# Antibody variants against a PemK/MazF family toxin

The target was a type II toxin-antitoxin system PemK/MazF family toxin from Bacillales.

Target sequence: MISKVKQGDVWLADVVFKGTRQTKQRPVIIVGNELALDVDVIIAPVTSQQPRNKFDVVLEYWEEAGLLKPSTARTSKIISIHGSELKRHLGVLHNHDLERVLHMCRNLF

Starting Fv, with its heavy chain (HC) and light chain (LC) each numbered sequentially: VH: QVQLQQWGAGLLKPSETLSLTCAVYGGPVDNYYWSWIRQPPGKGLEWIGEILDNEPLDYNPSLKSRVTMSVDTSKNQFSLKVSSVTAADTAVYFCARLIDLPEGRSVWGKGTTVTVSS VL: QSVLTQPPSASGTPGQRVSISCSGSSSNIGRASVWWYQQLPGTAPKLLIFLTNKRPSGVPDRFSGSKSGTSASLAISGLRSEDEADYYCAAWDPSLSMWVFGTGTKVTVL

Backbone model:
Amino acid sequence: MISKVKQGDVWLADVVFKGTRQTKQRPVIIVGNELALDVDVIIAPVTSQQPRNKFDVVLEYWEEAGLLKPSTARTSKIISIHGSELKRHLGVLHNHDLERVLHMCRNLF
Amino acid sequence: QVQLQQWGAGLLKPSETLSLTCAVYGGPVDNYYWSWIRQPPGKGLEWIGEILDNEPLDYNPSLKSRVTMSVDTSKNQFSLKVSSVTAADTAVYFCARLIDLPEGRSVWGKGTTVTVSS
Amino acid sequence: QSVLTQPPSASGTPGQRVSISCSGSSSNIGRASVWWYQQLPGTAPKLLIFLTNKRPSGVPDRFSGSKSGTSASLAISGLRSEDEADYYCAAWDPSLSMWVFGTGTKVTVL
Repeated sequence: MISKVKQGDVWLADVVFKGTRQTKQRPVIIVGNELALDVDVIIAPVTSQQPRNKFDVVLEYWEEAGLLKPSTARTSKIISIHGSELKRHLGVLHNHDLERVLHMCRNLF
Repeated sequence: QVQLQQWGAGLLKPSETLSLTCAVYGGPVDNYYWSWIRQPPGKGLEWIGEILDNEPLDYNPSLKSRVTMSVDTSKNQFSLKVSSVTAADTAVYFCARLIDLPEGRSVWGKGTTVTVSS
Repeated sequence: QSVLTQPPSASGTPGQRVSISCSGSSSNIGRASVWWYQQLPGTAPKLLIFLTNKRPSGVPDRFSGSKSGTSASLAISGLRSEDEADYYCAAWDPSLSMWVFGTGTKVTVL
């Protein structure tokens, strides 16, 4: 189920919004290190909306990553989700975009 | 290997609601983007909208107020409704999985001819 | 305007190369890849080119695509009688939040 999840993978995932308790499907990037693998995975959600703060990363190679629209990674919204919420593998983030995403994740702290 | 079969009423009067259904064979309806596209007689293709599971993502702005899309997971089907039709809605309507990356696959239904009488 | 512009027709003899242009804008072709669909008479469209220049499995390599700036091109080399069809370009337009199709080009094999 989650044994083939790698950092930089792009998945379609069910994400639960705490305030409304609604589950919405979104593309997500696996940002968690493989050495910290658990039944849960650490993800950053992807949106087609414009960046809203300095931690949002506009993906340059979104099409090759399996995304259908120009996309932004919201690195300030990283969360842990259960691996069963990963529904379909969309692709792999280009190394250039992954380095930028991970850089911003590190800068949250 | 995925195949689409579509059906619905083909002859409508003005002000009626167009209702079309598309069944998915050889694969699940879940976790894929599904689209409806129409083609008026002798004219080009017009995208109507797309849906992921039961959450409509985007509709063509010129049609948005009259269009509803839905997915029935239990029947492995997705559907289109267009309210308040006029003669301008006369077209062949296609259901499609427009894009499936990374393989670059596309699957289309055979089309349903819809005529709105004057 | 929510349409990409194509010439209404193009023609060639068997074996020739035919090119079809597709003109868009900085908000669609300038930002996103171009997709090409072939529609044989009386049938549903079929994906011919994705991501501007990639071919799905089963599409012959005599079909190729490219883009530059806000314009794209489909080329058919070694034209055959079975290539007689309508061809449509398409791209996602973020400013409109929609897929935009081209006006279509009818290719005739003489």

All structures and binding outcomes here came from computation, not experiment.

## 1. HC Pro102 to Lys

The first variant changed HC Pro102 to Lys in CDR-H3. The starting design could not be placed reliably on the target, so the proline's contacts were unknown. Computed binding went down, and the start remained the running best. The variant's placement was also uncertain, leaving no structural explanation.

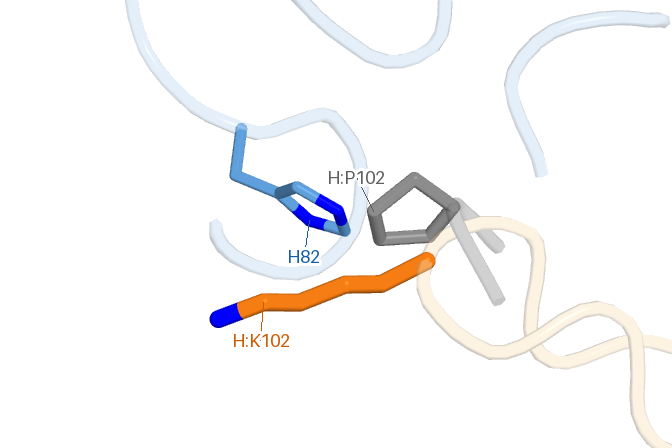
HC Pro102 to Lys near target His82, with the old binder overlaid on the new pose, the old side chain gray, the new one orange and the target blue. Throughout, dashed lines are the polar contacts of just the one model drawn; the discussion ignores those that don't recur across predictions.

## 2. HC Leu52 to Val

In CDR-H2, HC Leu52 to Val shortened a side chain whose partners were likewise unknown. The mutation was expected to reduce affinity and was dropped. No dependable pose emerged to show why.

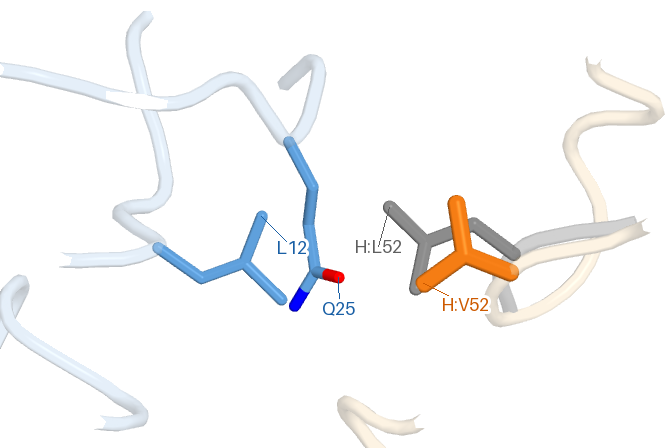
HC Leu52 to Val, with target Leu12 and Gln25.

## 3. HC Leu101 to Val

HC Leu101 to Val made the same substitution in CDR-H3, again with no known prior contacts. Computed binding went up, and this variant became the running best. The complex now had a credible pose, with the valine against target Gly66. Glycine leaves its backbone exposed, and a compact side chain may have allowed a closer approach.

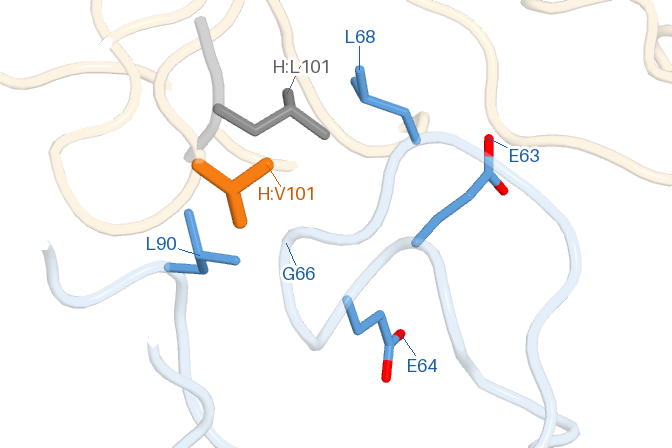
HC Leu101 to Val, with target Gly66, Leu68 and Leu90.

## 4. HC Asn31 to Gly

HC Asn31 to Gly altered a CDR-H1 residue that hydrogen-bonded to target Gln25, lay against target Lys87 and made a backbone hydrogen bond with target Arg88. Computed binding fell sharply, so the asparagine stayed. The variant had no well-defined pose. Glycine probably both removed the side-chain contacts and loosened the loop.

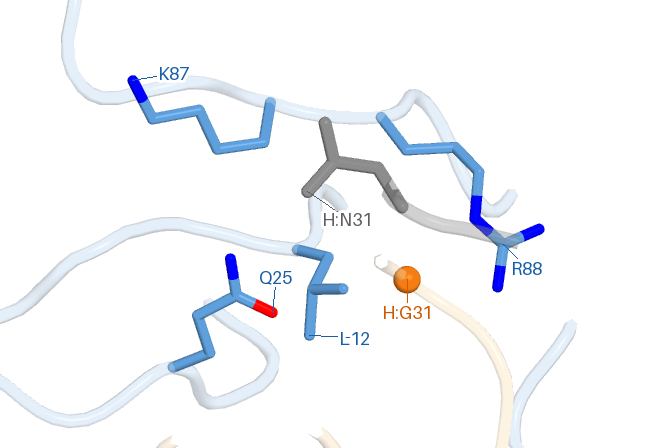
HC Asn31 to Gly, with target Gln25, Lys87 and Arg88.

## 5. HC Asp30 to Arg, HC Pro102 to Lys and LC Ser33 to Lys

This variant combined HC Asp30 to Arg, HC Pro102 to Lys and LC Ser33 to Lys. The CDR-H1 aspartate had no consistent partner, the proline rested on target Leu90, and the CDR-L1 serine made backbone and side-chain hydrogen bonds with target Glu63. Together the mutations were expected to enhance affinity greatly, and all three were carried forward.

HC Arg30 formed a salt bridge with target Asp14 and packed against target Gln25. HC Lys102 kept the contact with target Leu90 and added a hydrogen bond to target His89, while LC Lys33 lay along target Glu63. Nearby, HC Leu52 gained packing against target Gln25, HC Asp53 traded its hydrogen bond to that glutamine for packing, and HC Glu55 met target Lys24.

Better matching of the target's acidic groups plausibly contributed, but no single mutation could be credited. HC Lys102 alone had been unfavorable in variant 1, so its effect may have depended on the other changes.

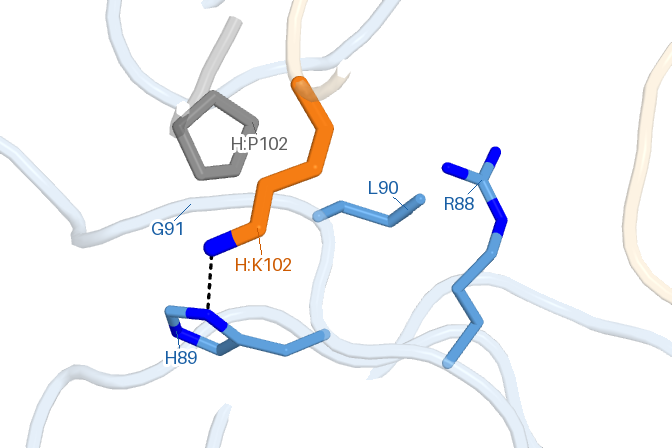
HC Pro102 to Lys, with target Arg88, His89, Leu90 and Gly91.

## 6. HC Leu57 to Trp

HC Leu57 to Trp enlarged a CDR-H2 residue that made no lasting contact with the target. Computed binding rose, and the mutation joined the running best. The tryptophan found no regular partner either. Salt bridges from HC Glu50 to target Lys69 and from HC Glu55 to target Lys24 disappeared, as did packing between HC Asp53 and target Gln25. The contacts did not explain the gain.

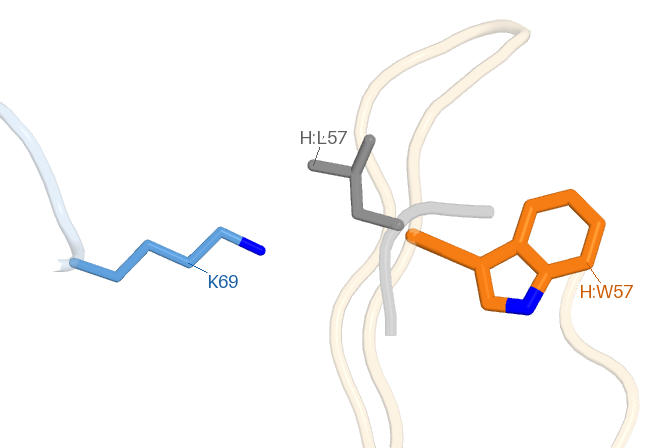
HC Leu57 to Trp, with target Lys69.

## 7. HC Arg30 to Pro

HC Arg30 to Pro replaced the side chain that paired with target Asp14 and leaned on target Gln25. A large reduction in affinity was predicted, and the arginine was retained. The antibody could no longer be positioned with confidence. Loss of the salt bridge was a likely cause, perhaps compounded by proline's restricted backbone.

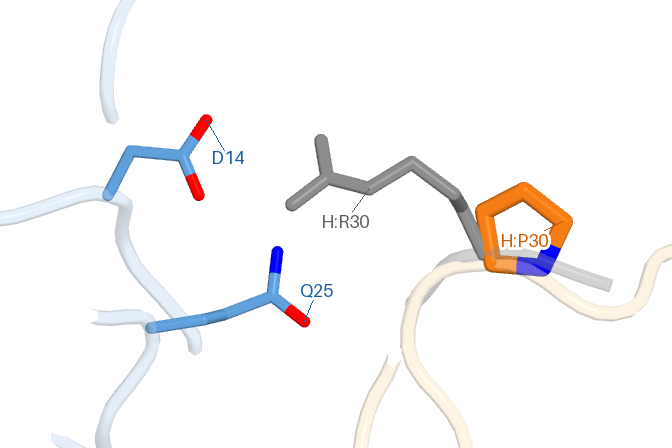
HC Arg30 to Pro, with target Asp14 and Gln25.

## 8. HC Glu55 to Tyr, LC Lys33 to Tyr and LC Trp92 to Met

HC Glu55 to Tyr, LC Lys33 to Tyr and LC Trp92 to Met were made together. The glutamate only grazed target Lys24 and Gln25. The lysine had packing and a backbone hydrogen bond with target Glu63, plus a salt bridge to target Glu64, and the CDR-L3 tryptophan lay against target Lys69 and Pro70. Computed binding went down steeply, and none of the three was kept.

HC Tyr55 reached target Arg26. LC Tyr33 touched both target glutamates, with a hydrogen bond replacing the salt bridge, and LC Met92 contacted target Trp62 and Pro70. HC Glu50 regained its salt bridge to target Lys69. Losing either the positive charge or the broad indole ring may have outweighed these contacts, though the effects could not be separated.

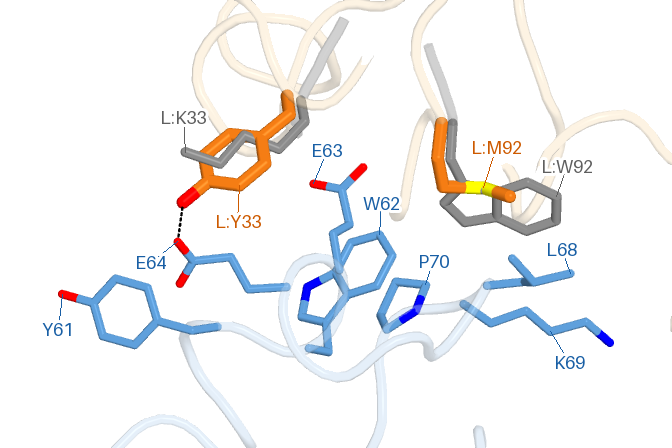
LC Lys33 to Tyr and LC Trp92 to Met, with target Trp62, Glu63, Glu64, Lys69 and Pro70.

## 9. LC Trp92 to Asp

LC Trp92 to Asp changed only the residue covering target Lys69 and Pro70. It was expected to reduce affinity severely and was discarded. No reliable pose remained. A small, charged side chain presumably could not replace the ring's broad contact with this target loop.

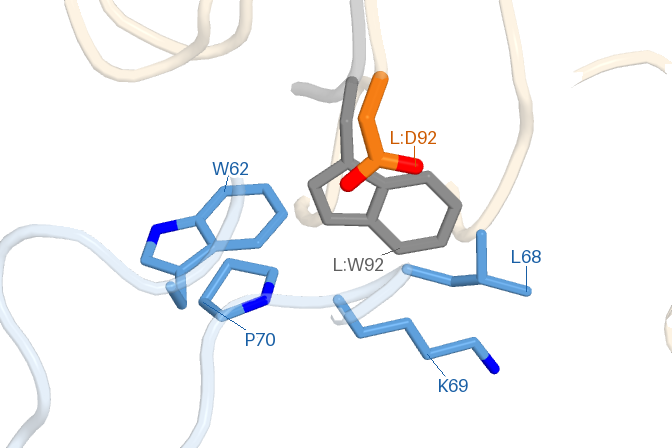
LC Trp92 to Asp, with target Trp62, Leu68, Lys69 and Pro70.

## 10. HC Arg30 to Ser

HC Arg30 to Ser put a small polar residue at the position contacting target Asp14 and Gln25. Computed binding dropped far below that of the running best, which stood. The pose became uncertain. Serine lacks proline's backbone constraint, so the missing arginine side chain seemed the common cause here and in variant 7.

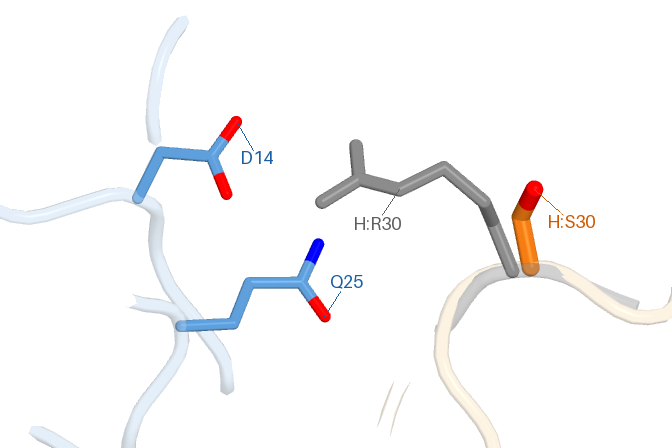
HC Arg30 to Ser, with target Asp14 and Gln25.

## 11. LC Arg31 to Leu

In CDR-L1, LC Arg31 to Leu replaced a residue that merely brushed target Trp62 and Glu63. Predicted affinity declined greatly, and the mutation was not kept. The leucine made marginal contact with target Glu63, while HC Glu50 gained a salt bridge to target Lys69 and HC Glu55 a hydrogen bond to the backbone of target Gln25. These changes did not account for the decline. Longer-range attraction between the arginine and the target's acidic helix may have mattered.

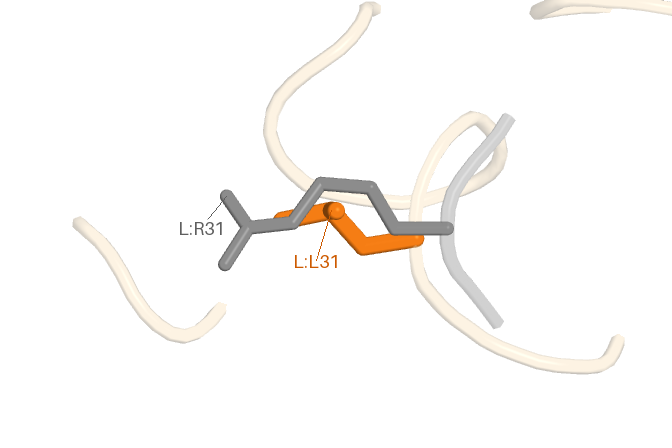
LC Arg31 to Leu, with no target residue near enough to be drawn.

## 12. HC Arg30 to Asn

HC Arg30 to Asn substituted a neutral amide for the partner of target Asp14 and Gln25. The running best was unchanged, as computed binding went down markedly. The variant lacked a trustworthy pose. Like proline and serine, asparagine probably had neither the charge nor the reach to pair with the target aspartate.

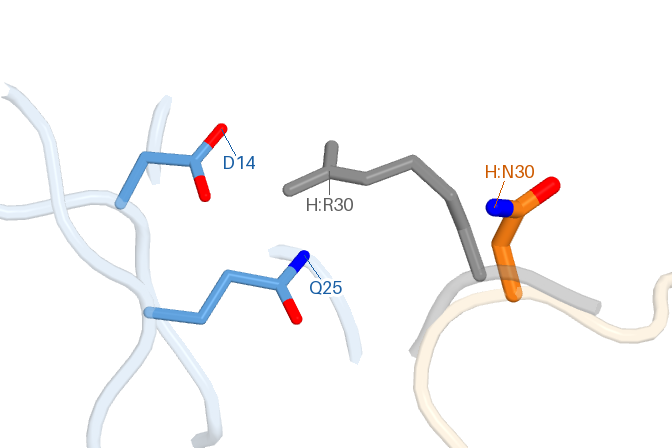
HC Arg30 to Asn, with target Asp14 and Gln25.

## 13. HC Val101 to Leu

HC Val101 to Leu restored the starting residue where valine sat against target Gly66. The reversal was expected to reduce affinity, so valine stayed. Leucine touched both target Gly66 and Leu68, and HC Glu55 gained a salt bridge to target Arg26, but HC Lys102 lost its packing against target His89 and Leu90. In keeping with variant 3, the longer side chain may have held the adjoining part of CDR-H3 away from the target.

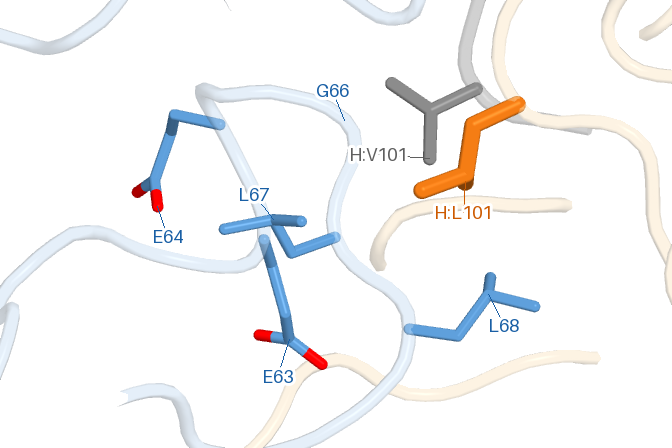
HC Val101 to Leu, with target Gly66, Leu67 and Leu68.

## 14. HC Tyr33 to Val

HC Tyr33 to Val exchanged a CDR-H1 ring that rested on target Leu68 for a small branched side chain. Computed binding fell substantially, and the variant was set aside. Its pose was unresolved, suggesting that hydrophobic character without tyrosine's reach was insufficient.

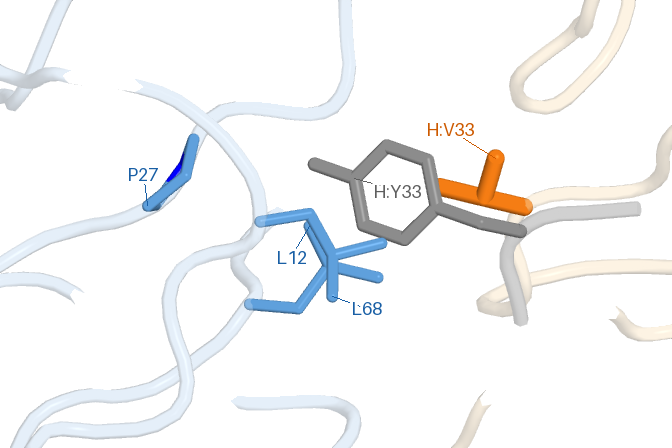
HC Tyr33 to Val, with target Leu12, Pro27 and Leu68.

## 15. HC Tyr33 to Ser

HC Tyr33 to Ser kept a hydroxyl group at the same position facing target Leu68. This too was expected to reduce affinity greatly, and tyrosine remained. Serine scarcely reached target Leu68 and Arg88. Taken with the valine result, this pointed to the large aromatic ring as the important feature.

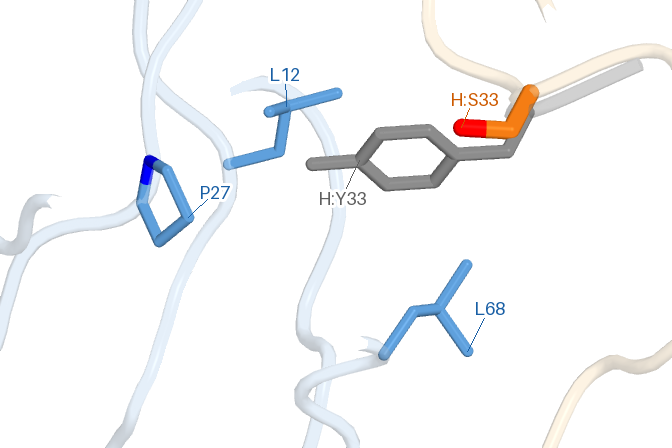
HC Tyr33 to Ser, with target Leu12, Pro27 and Leu68.

## 16. LC Pro94 to Tyr

LC Pro94 to Tyr changed a CDR-L3 residue that sat against target Pro70. Computed binding went up, making this variant the running best. Tyrosine preserved that contact and added a hydrogen bond to target Trp62. New packing also joined LC Trp92 to target Trp62, HC Tyr33 to target Leu12 and HC Glu50 to target Leu68. A ring with a polar tip apparently served both neighbors and may have seated the wider interface more closely.

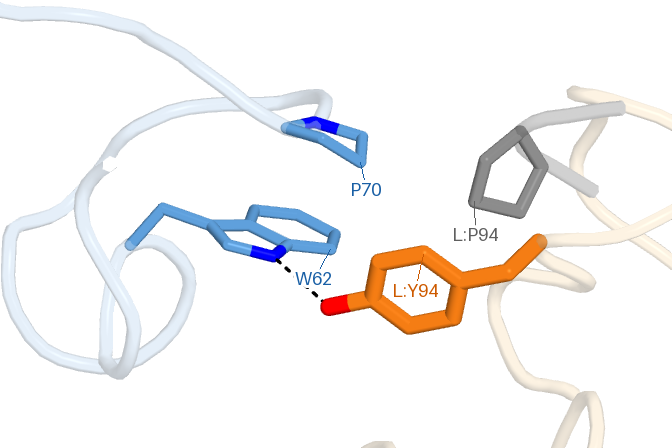
LC Pro94 to Tyr, with target Trp62 and Pro70.

## 17. HC Asp58 to Arg

HC Asp58 to Arg reversed the charge of a CDR-H2 residue that packed and formed a salt bridge with target Lys69. Affinity was predicted to decrease, and the aspartate was kept. Arginine still touched target Lys69, but without the salt bridge, and HC Lys102 lost its packing against target Leu90. Placing like charges together was the probable cost.

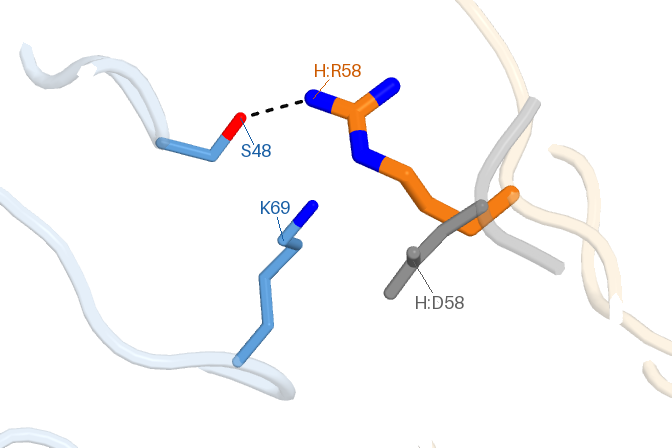
HC Asp58 to Arg, with target Ser48 and Lys69.

## 18. HC Arg30 to Lys, HC Lys102 to Tyr and LC Leu51 to His

This variant carried HC Arg30 to Lys, HC Lys102 to Tyr and LC Leu51 to His. Beforehand, the arginine paired with target Asp14, HC Lys102 hydrogen-bonded to target His89 and packed against it and target Leu90, and the CDR-L2 leucine lay across target Glu63 and Glu64. Computed binding went down by a wide margin, and all three mutations were dropped.

HC Lys30 made no salt bridge and only skimmed target Gln25. HC Tyr102 spread over target His89, Leu90 and Gly91 without the hydrogen bond. LC His51 touched target Glu63 and hydrogen-bonded to its backbone, but left target Glu64. The backbone hydrogen bond of HC Asn31 shifted from target Gln25 to target Arg88, and HC Tyr33 lost contact with target Leu12. The missing salt bridge fitted the other HC Arg30 replacements, although this variant did not isolate its effect.

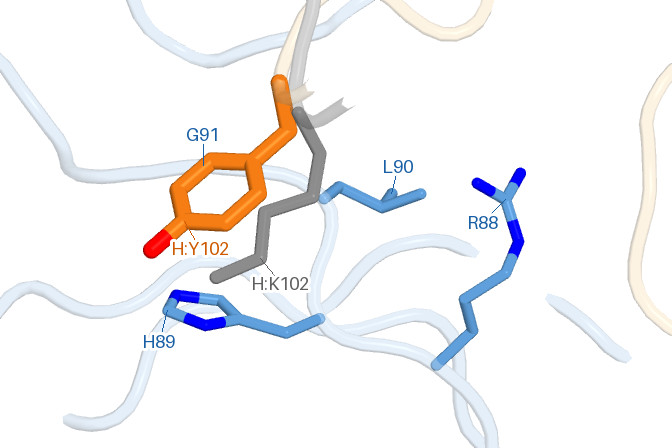
HC Lys102 to Tyr, with target Arg88, His89, Leu90 and Gly91.

## Overall best design and target preferences

Variant 16 ranked highest, with a confidently modelled interface and computed binding far above that of the start. It carried HC Asp30 to Arg, HC Leu57 to Trp, HC Leu101 to Val, HC Pro102 to Lys, LC Ser33 to Lys and LC Pro94 to Tyr.

Final sequence: VH: QVQLQQWGAGLLKPSETLSLTCAVYGGPVRNYYWSWIRQPPGKGLEWIGEILDNEPWDYNPSLKSRVTMSVDTSKNQFSLKVSSVTAADTAVYFCARLIDVKEGRSVWGKGTTVTVSS VL: QSVLTQPPSASGTPGQRVSISCSGSSSNIGRAKVWWYQQLPGTAPKLLIFLTNKRPSGVPDRFSGSKSGTSASLAISGLRSEDEADYYCAAWDYSLSMWVFGTGTKVTVL

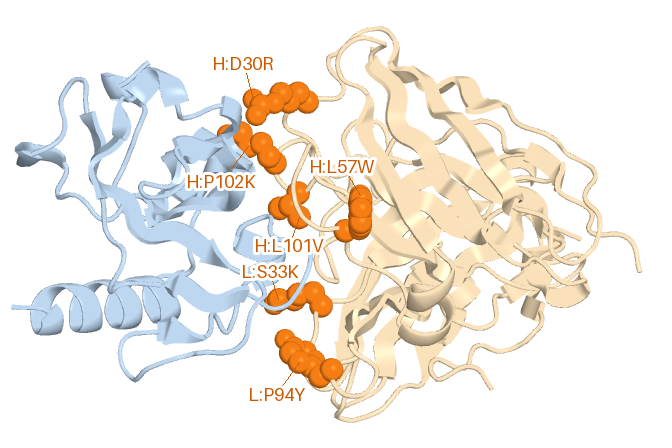
The final complex, with the target pale blue, the binder pale orange and side chains that differ from the start as orange spheres.

The predictions favored complementary charges, most clearly arginine at HC position 30 for target Asp14 and aspartate at HC position 58 for target Lys69. The final model also paired HC Asp100 with target Arg88, LC Lys33 with target Glu64 and, through a hydrogen bond, HC Lys102 with target His89, although no variant showed an individual benefit for these three.

Large aromatic residues were favored on the nonpolar surfaces, with HC Tyr33 on target Leu12 and Leu68, and LC Trp92 and Tyr94 around target Trp62 and Pro70. Compact HC Val101 suited target Gly66, while the amide of HC Asn31 and the hydrophobic HC Leu52 suited target Gln25. HC Trp57 and LC Arg31 were also preferred despite little or no direct contact.

The predictions argued against replacing HC Arg30, shrinking HC Asn31, HC Tyr33, HC Leu52 or LC Trp92, lengthening HC Val101, exchanging LC Arg31 for leucine, or placing a positive charge opposite target Lys69.